A methionine on a helix of the target, isochorismatase, lay in the middle of the binding site, with other hydrophobic side chains and several arginines around it. The binder was an antibody Fv. All structures and outcomes here came from computer prediction, and none was measured experimentally.

Target sequence: MALTLDQLRADVADILGEDPEEIPVDENLVDYGLDSVRLMSLAAAWRRDHGIEVAFADLAEKPALEAWAPLLGVTG

Starting design: VH: QVQLVQSGAEVKKPGSSVKVSCKASGYTFTDYAIHWVRQAPGQGLEWIGVIHTLDGFPAYNQKFKGRATITADKSTSTAYMELSSLRSEDTAVYYCARDMFTPKSEEGGMLVWGQGTLVTVSS VL: QIQLTQSPSSLSASVGDRVTITCSASSSKGYLYWYQQKPGKAPKAWIYKATNLFSGVPSRFSGSGSGTDYTLTISSLQPEDFATYYCQQSDLFDNTFGGGTKVEIK

Co-folded model of the target and the binder:
Amino acid sequence: MALTLDQLRADVADILGEDPEEIPVDENLVDYGLDSVRLMSLAAAWRRDHGIEVAFADLAEKPALEAWAPLLGVTG
Amino acid sequence: QVQLVQSGAEVKKPGSSVKVSCKASGYTFTDYAIHWVRQAPGQGLEWIGVIHTLDGFPAYNQKFKGRATITADKSTSTAYMELSSLRSEDTAVYYCARDMFTPKSEEGGMLVWGQGTLVTVSS
Amino acid sequence: QIQLTQSPSSLSASVGDRVTITCSASSSKGYLYWYQQKPGKAPKAWIYKATNLFSGVPSRFSGSGSGTDYTLTISSLQPEDFATYYCQQSDLFDNTFGGGTKVEIK
Repeated sequence: MALTLDQLRADVADILGEDPEEIPVDENLVDYGLDSVRLMSLAAAWRRDHGIEVAFADLAEKPALEAWAPLLGVTG
Repeated sequence: QVQLVQSGAEVKKPGSSVKVSCKASGYTFTDYAIHWVRQAPGQGLEWIGVIHTLDGFPAYNQKFKGRATITADKSTSTAYMELSSLRSEDTAVYYCARDMFTPKSEEGGMLVWGQGTLVTVSS
Repeated sequence: QIQLTQSPSSLSASVGDRVTITCSASSSKGYLYWYQQKPGKAPKAWIYKATNLFSGVPSRFSGSGSGTDYTLTISSLQPEDFATYYCQQSDLFDNTFGGGTKVEIK
């Protein structure tokens, strides 16, 4: 099943301990508490739940939802 | 039972290398990062680096860049830390530690630690 | 590079005392963690995201702070609390520990 934008936002909100409405689309998620282990956990969950293969380095280059959406194949 | 079991103590000469292993069990190895931390006798904790076990991507404390090499073998659920060009100042207990972060727990941090490996560098 | 400065490096206190330890970070980018370590043992995770106690940590412990300045407080020191406490900050590429604060019996 493809990852939706709502699911992407919810997954990020869960990992940061925030409500989905608090997660910005275009801001650096490090400023919201993202670290390397949280990012690795997201990547592992996306591989496990959606079959998405994405490198940690690619996600870490620009850690924002708008940059991640095309890398993750987000639809909607 | 989640466990990290490290290789045994080592005595090394200056200028040599050491490779410490950390065998993980009781969980899916690629779901969690493995950190390496050392502590010289009577001193504080010093972070060496981390390996993101899913990709095999390591990140290092700048102090150790060029001397430390952190790797992971998914087939054996084992992480390794190799330190080269050893000096007497590298005498320490070396720990591996698993980050326990999950989305549901929000806890994070290095919750599960290996037992430590004493590396002694003596002239 | 993250740099963490803990103060004091050591302190002596009596059972029942209120103890406060500080940690100043060079960067406000990551979450702040606290660890407790007793001699001869691996560290134990104590506080995550500056203020949250890990499971099993006594409620006399609290964490506070944000940005670059953080504190760990023990409201009424108990015999089992004599240990060294480390702060640690993490971001995408760095997981630096502070120098530690040793809490000793007076």

Numbering runs sequentially along each chain and follows no antibody scheme. In the starting model, CDR-H2 lay against target M40 and F56, CDR-H3 reached target I15, V37 and R38, and CDR-L3 covered the region around target D35. Each mutant was built from, and compared with, the baseline, meaning the best design up to that point.

## Heavy-chain D55R

With heavy-chain D55R, predicted binding went down. This CDR-H2 aspartate had formed a hydrogen bond with the backbone of target F56. Arginine is longer and oppositely charged, but the mutant could not be placed reliably on the target, so the cause remained uncertain.

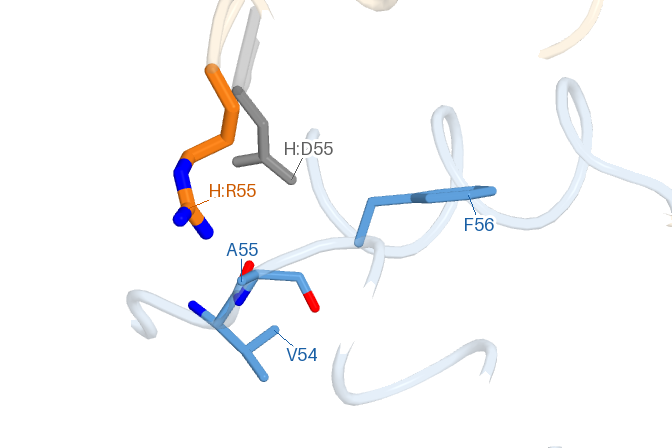
Heavy-chain D55R is overlaid on the earlier pose near target V54, A55 and F56, with the old side chain gray, the new one orange and target residues blue. Here and below, any dashes link polar atoms that lie close in one sampled model; a bond that most other predictions lack is treated as absent in the text.

## Light-chain S90E

Once light-chain S90E was introduced, the Fv became a weaker predicted binder. The CDR-L3 serine had rested against target D35 and hydrogen-bonded to it. No dependable pose emerged for the mutant, although crowding and repulsion beside that aspartate were plausible causes.

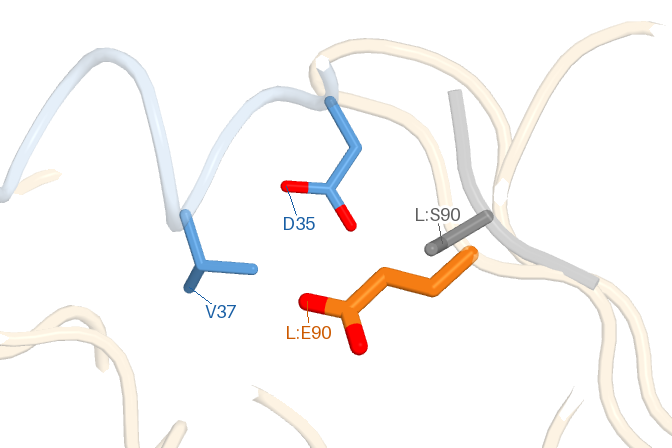
Light-chain S90E is overlaid on the earlier pose beside target D35 and V37.

## Heavy-chain D55S/light-chain D91S

Two mutations were made together: heavy-chain D55S/light-chain D91S. Predicted binding improved, and this mutant became the baseline. Heavy-chain S55 gave up the hydrogen bond to target F56. Light-chain D91 had only grazed target L34, D35 and S36, whereas the serine made a backbone-to-backbone hydrogen bond with S36. Removing a negative charge near target D35 may have let CDR-L3 settle, but neither mutation was tested alone.

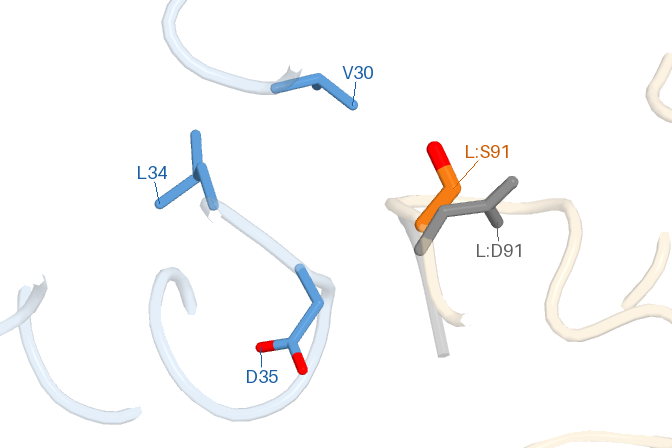
Light-chain D91S is shown with target V30, L34 and D35.

## Heavy-chain L54E

The heavy-chain L54E mutant looked like a better binder than the baseline in the prediction and was carried forward. In the baseline, this CDR-H2 leucine had no consistent contact, while glutamate formed a salt bridge with target R48. Pairing with that arginine probably put an idle position to use.

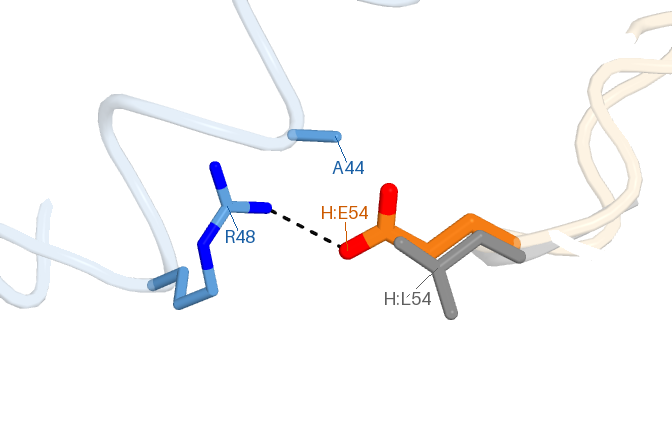
Heavy-chain L54E is shown with target A44 and R48.

## Heavy-chain F101I/light-chain L92S

Heavy-chain F101I/light-chain L92S was predicted to be affinity-reducing. The CDR-H3 phenylalanine had covered target I15, V37 and R38, but isoleucine reached only V37. The CDR-L3 leucine had nestled among target V30, L34, D35, L39, A60 and P63; serine kept only A60, with a hydrogen bond to its backbone. Other contacts shifted too. Lost hydrophobic packing was the likely cost, though it could not be divided between the mutations.

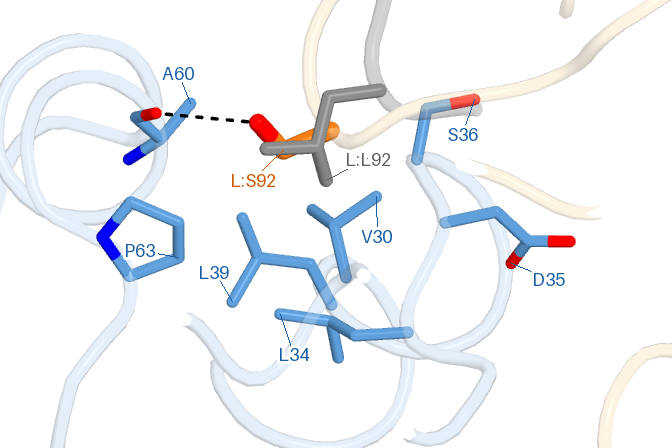
Light-chain L92S is shown among target V30, L34, D35, S36, L39, A60 and P63.

## Heavy-chain F57V/E107W

With heavy-chain F57V/E107W, predicted binding stayed put, and the baseline was retained. In CDR-H2, the phenylalanine had only brushed target M40, and valine brushed M40 and F56. In CDR-H3, both glutamate and tryptophan barely reached target R38. A salt bridge from light-chain K29 to target D31 disappeared with no evident net cost.

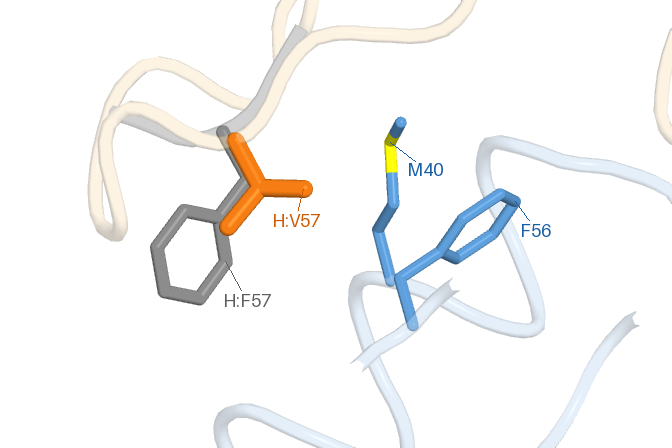
Heavy-chain F57V is shown with target M40 and F56.

## Light-chain K29A

Once light-chain K29A was introduced, the Fv was predicted to bind neither more tightly nor more weakly. The CDR-L1 lysine had lain against target V30 and D31, forming a salt bridge with the latter. Alanine kept none of this, suggesting that these contacts contributed little.

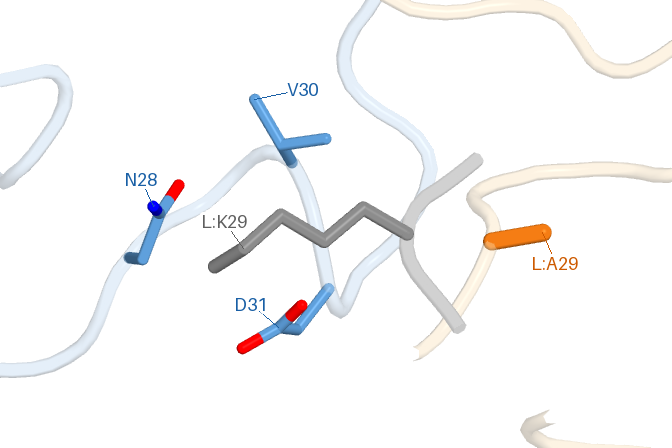
Light-chain K29A is shown with target N28, V30 and D31.

## Light-chain K29G

The same lysine was changed again: light-chain K29G. The predicted outcome was no change in binding, and lysine stayed. Glycine only skimmed target V30 and D31. The lost salt bridge again seemed dispensable, as ion pairs often are when water competes for the charges.

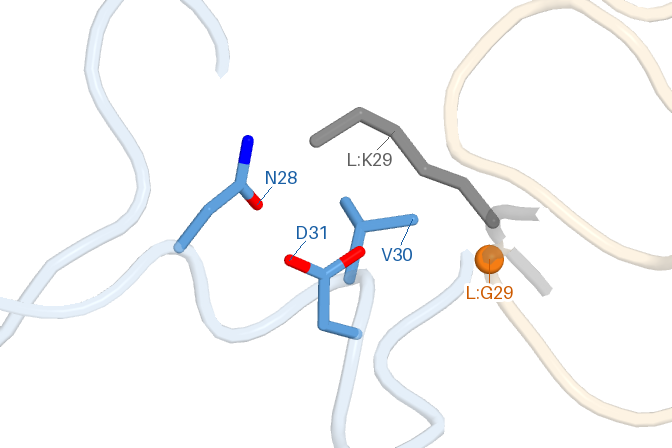
Light-chain K29G is shown beside target N28, V30 and D31.

## Light-chain F93D

As modelled, the light-chain F93D mutant looked neither better nor worse than the baseline, and it was not kept. The CDR-L3 ring had rested on target F56 and A60, while aspartate found no steady partner. The light-chain K29 salt bridge also vanished, but light-chain L92 gained a backbone hydrogen bond to target S36, which may have offset the losses.

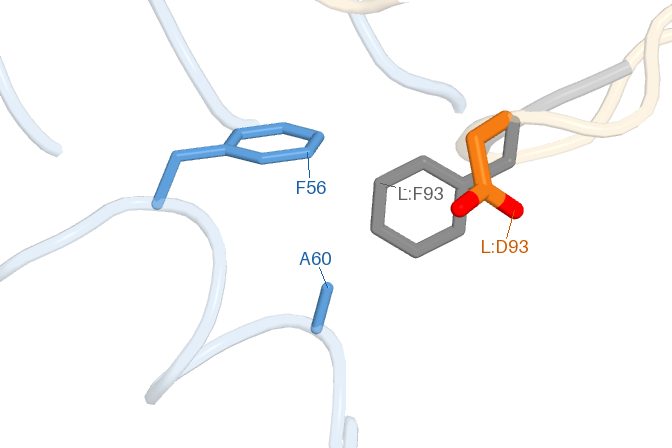
Light-chain F93D is shown with target F56 and A60.

## Light-chain Y33H

Light-chain Y33H was computed to be affinity-reducing. This CDR-L1 tyrosine, hydrogen-bonded to target R38 in the starting design, only grazed it in the baseline, and histidine made no lasting contact. Heavy-chain D99 lost its packing against target V37, while heavy-chain H52 gained a hydrogen bond to target S41. The direct contact explained little; tyrosine may have supported the neighboring CDR-H3.

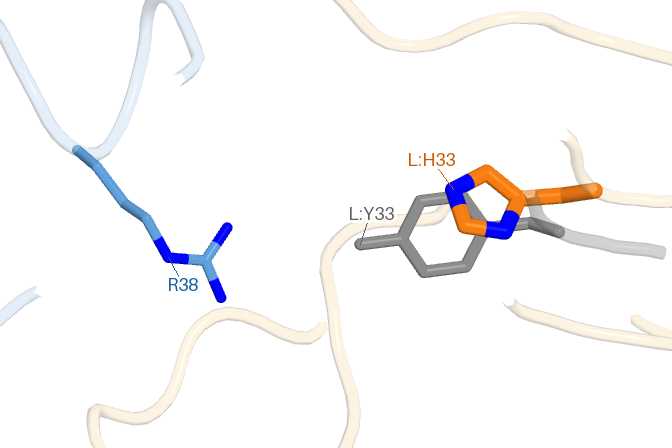
Light-chain Y33H is shown with target R38.

## Heavy-chain H52L

With heavy-chain H52L, predicted binding fell sharply. The CDR-H2 histidine had pressed against target M40 and S41, and leucine retained only M40. Two salt bridges also went, from heavy-chain E54 to target R48 and from light-chain K29 to target D31. The flat, polar ring may have suited this partly polar surface and helped position the wider interface.

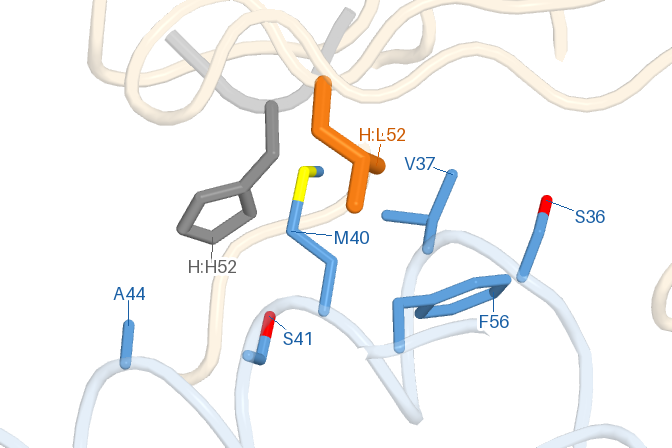
Heavy-chain H52L is shown among target S36, V37, M40, S41, A44 and F56.

## Heavy-chain V50F

Once heavy-chain V50F was introduced, the Fv became a weaker binder in the prediction. The CDR-H2 valine had lightly touched target S36, V37 and M40. Phenylalanine packed against them all, and heavy-chain H52 gained a hydrogen bond to target S41. These added contacts did not explain the decline, though the ring may have been too bulky to fit without strain.

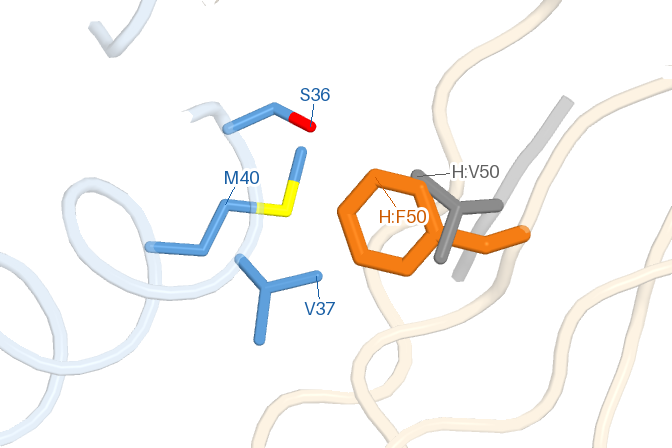
Heavy-chain V50F is shown with target S36, V37 and M40.

## Heavy-chain E54R/light-chain K29Y

A paired change was made: heavy-chain E54R/light-chain K29Y. The predicted outcome was a decline in binding. The arginine lost the salt bridge to target R48, and the tyrosine kept target V30 but lost D31. Because alanine and glycine had been tolerated at light-chain position 29, the charge reversal near R48 was the likelier cause, although it was not isolated.

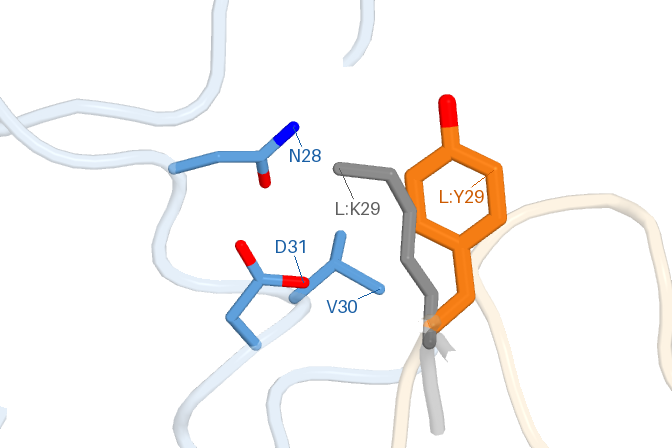
Light-chain K29Y is shown with target N28, V30 and D31.

## Heavy-chain F57E

The heavy-chain F57E mutant looked like a better predicted binder and became the baseline. Where phenylalanine had scarcely reached target M40, glutamate lay against target F56 and hydrogen-bonded to its backbone. Heavy-chain V50 also closed onto M40. Valine here had brought no gain in a double mutant, so the hydrogen bond probably mattered more than removing the ring.

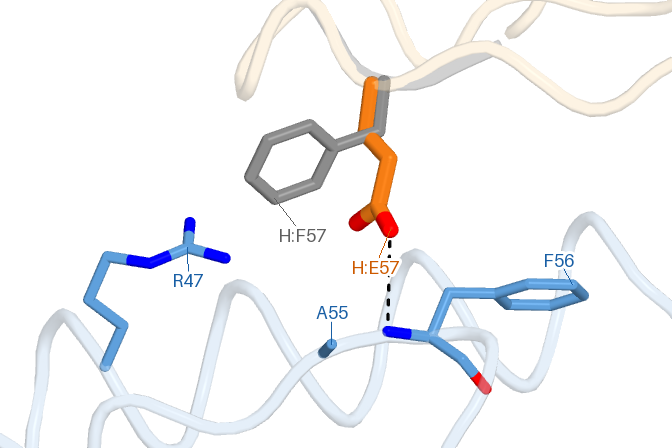
Heavy-chain F57E is shown with target R47, A55 and F56.

## Heavy-chain P58T

Heavy-chain P58T was predicted to be strongly affinity-enhancing and was carried forward. Proline had only grazed target M40, and threonine grazed M40 and F56. The larger change was next door: heavy-chain E57 gained a salt bridge with target R47 and packed against M40, while heavy-chain V50 lost that packing. Removing proline's backbone constraint may have let CDR-H2 present the glutamate better.

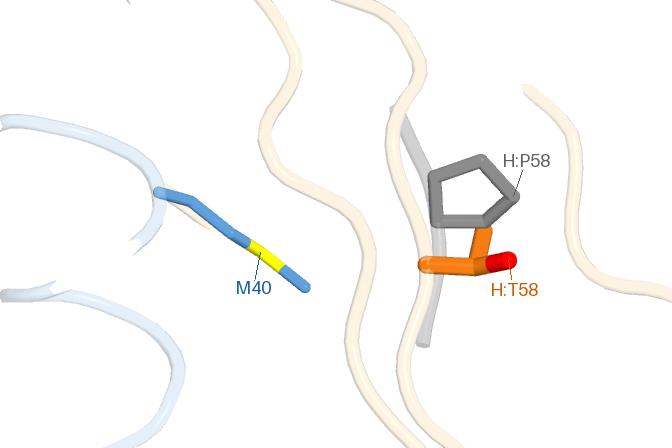
Heavy-chain P58T is shown with target M40.

## Heavy-chain F101E

With heavy-chain F101E, predicted binding dropped. The ring's packing against target I15, V37 and R38 gave way to a backbone hydrogen bond to target S41. Among other shifts, heavy-chain D99 gained a salt bridge with R38, and heavy-chain A59 lost target F56. The new polar contacts apparently could not replace the aromatic surface.

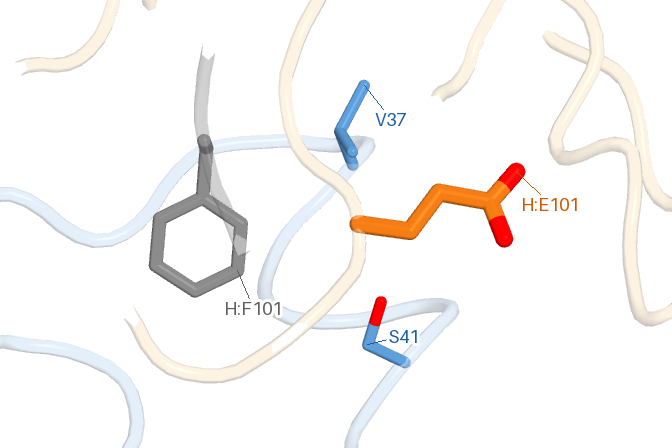
Heavy-chain F101E is shown near target V37 and S41, with the old binder overlaid on the new pose.

## The final design and the target's preferences

The best design combined heavy-chain L54E/D55S/F57E/P58T with light-chain D91S. It was predicted to bind far better than the start, with a confidently modelled interface.

Final design: VH: QVQLVQSGAEVKKPGSSVKVSCKASGYTFTDYAIHWVRQAPGQGLEWIGVIHTESGETAYNQKFKGRATITADKSTSTAYMELSSLRSEDTAVYYCARDMFTPKSEEGGMLVWGQGTLVTVSS VL: QIQLTQSPSSLSASVGDRVTITCSASSSKGYLYWYQQKPGKAPKAWIYKATNLFSGVPSRFSGSGSGTDYTLTISSLQPEDFATYYCQQSSLFDNTFGGGTKVEIK

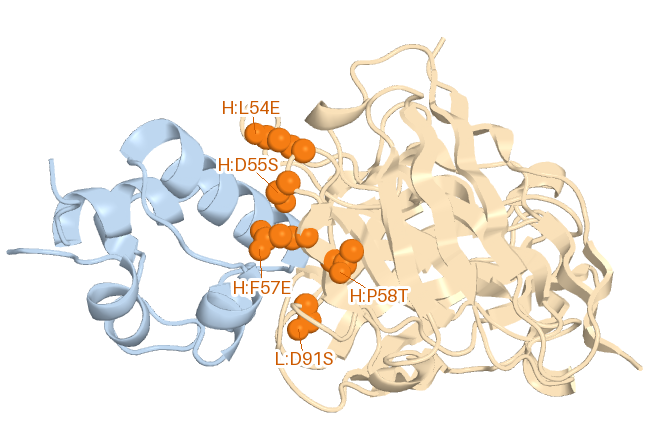
The final complex shows the target in pale blue and the binder in pale orange, with side chains that differ from the start as orange spheres.

The predictions favored hydrophobic anchors: light-chain L92 among target V30, L34, L39, A60 and P63, and heavy-chain F101 over target I15, V37 and R38, although the leucine was changed only in a double mutant. In CDR-H2, they favored histidine at heavy-chain 52 against target M40 and S41, glutamates at heavy-chain 54 and 57 facing target R48 and R47, and threonine over proline at heavy-chain 58. Near target D35, small neutral serines at light-chain 90 and 91 appeared to suit the surface. Light-chain 29 and 93 tolerated the single substitutions tried.

The predictions argued against acidic side chains beside target D35, arginine at heavy-chain 55 and probably 54, a bulky ring at heavy-chain 50, and giving up light-chain Y33, heavy-chain F101 or, above all, heavy-chain H52.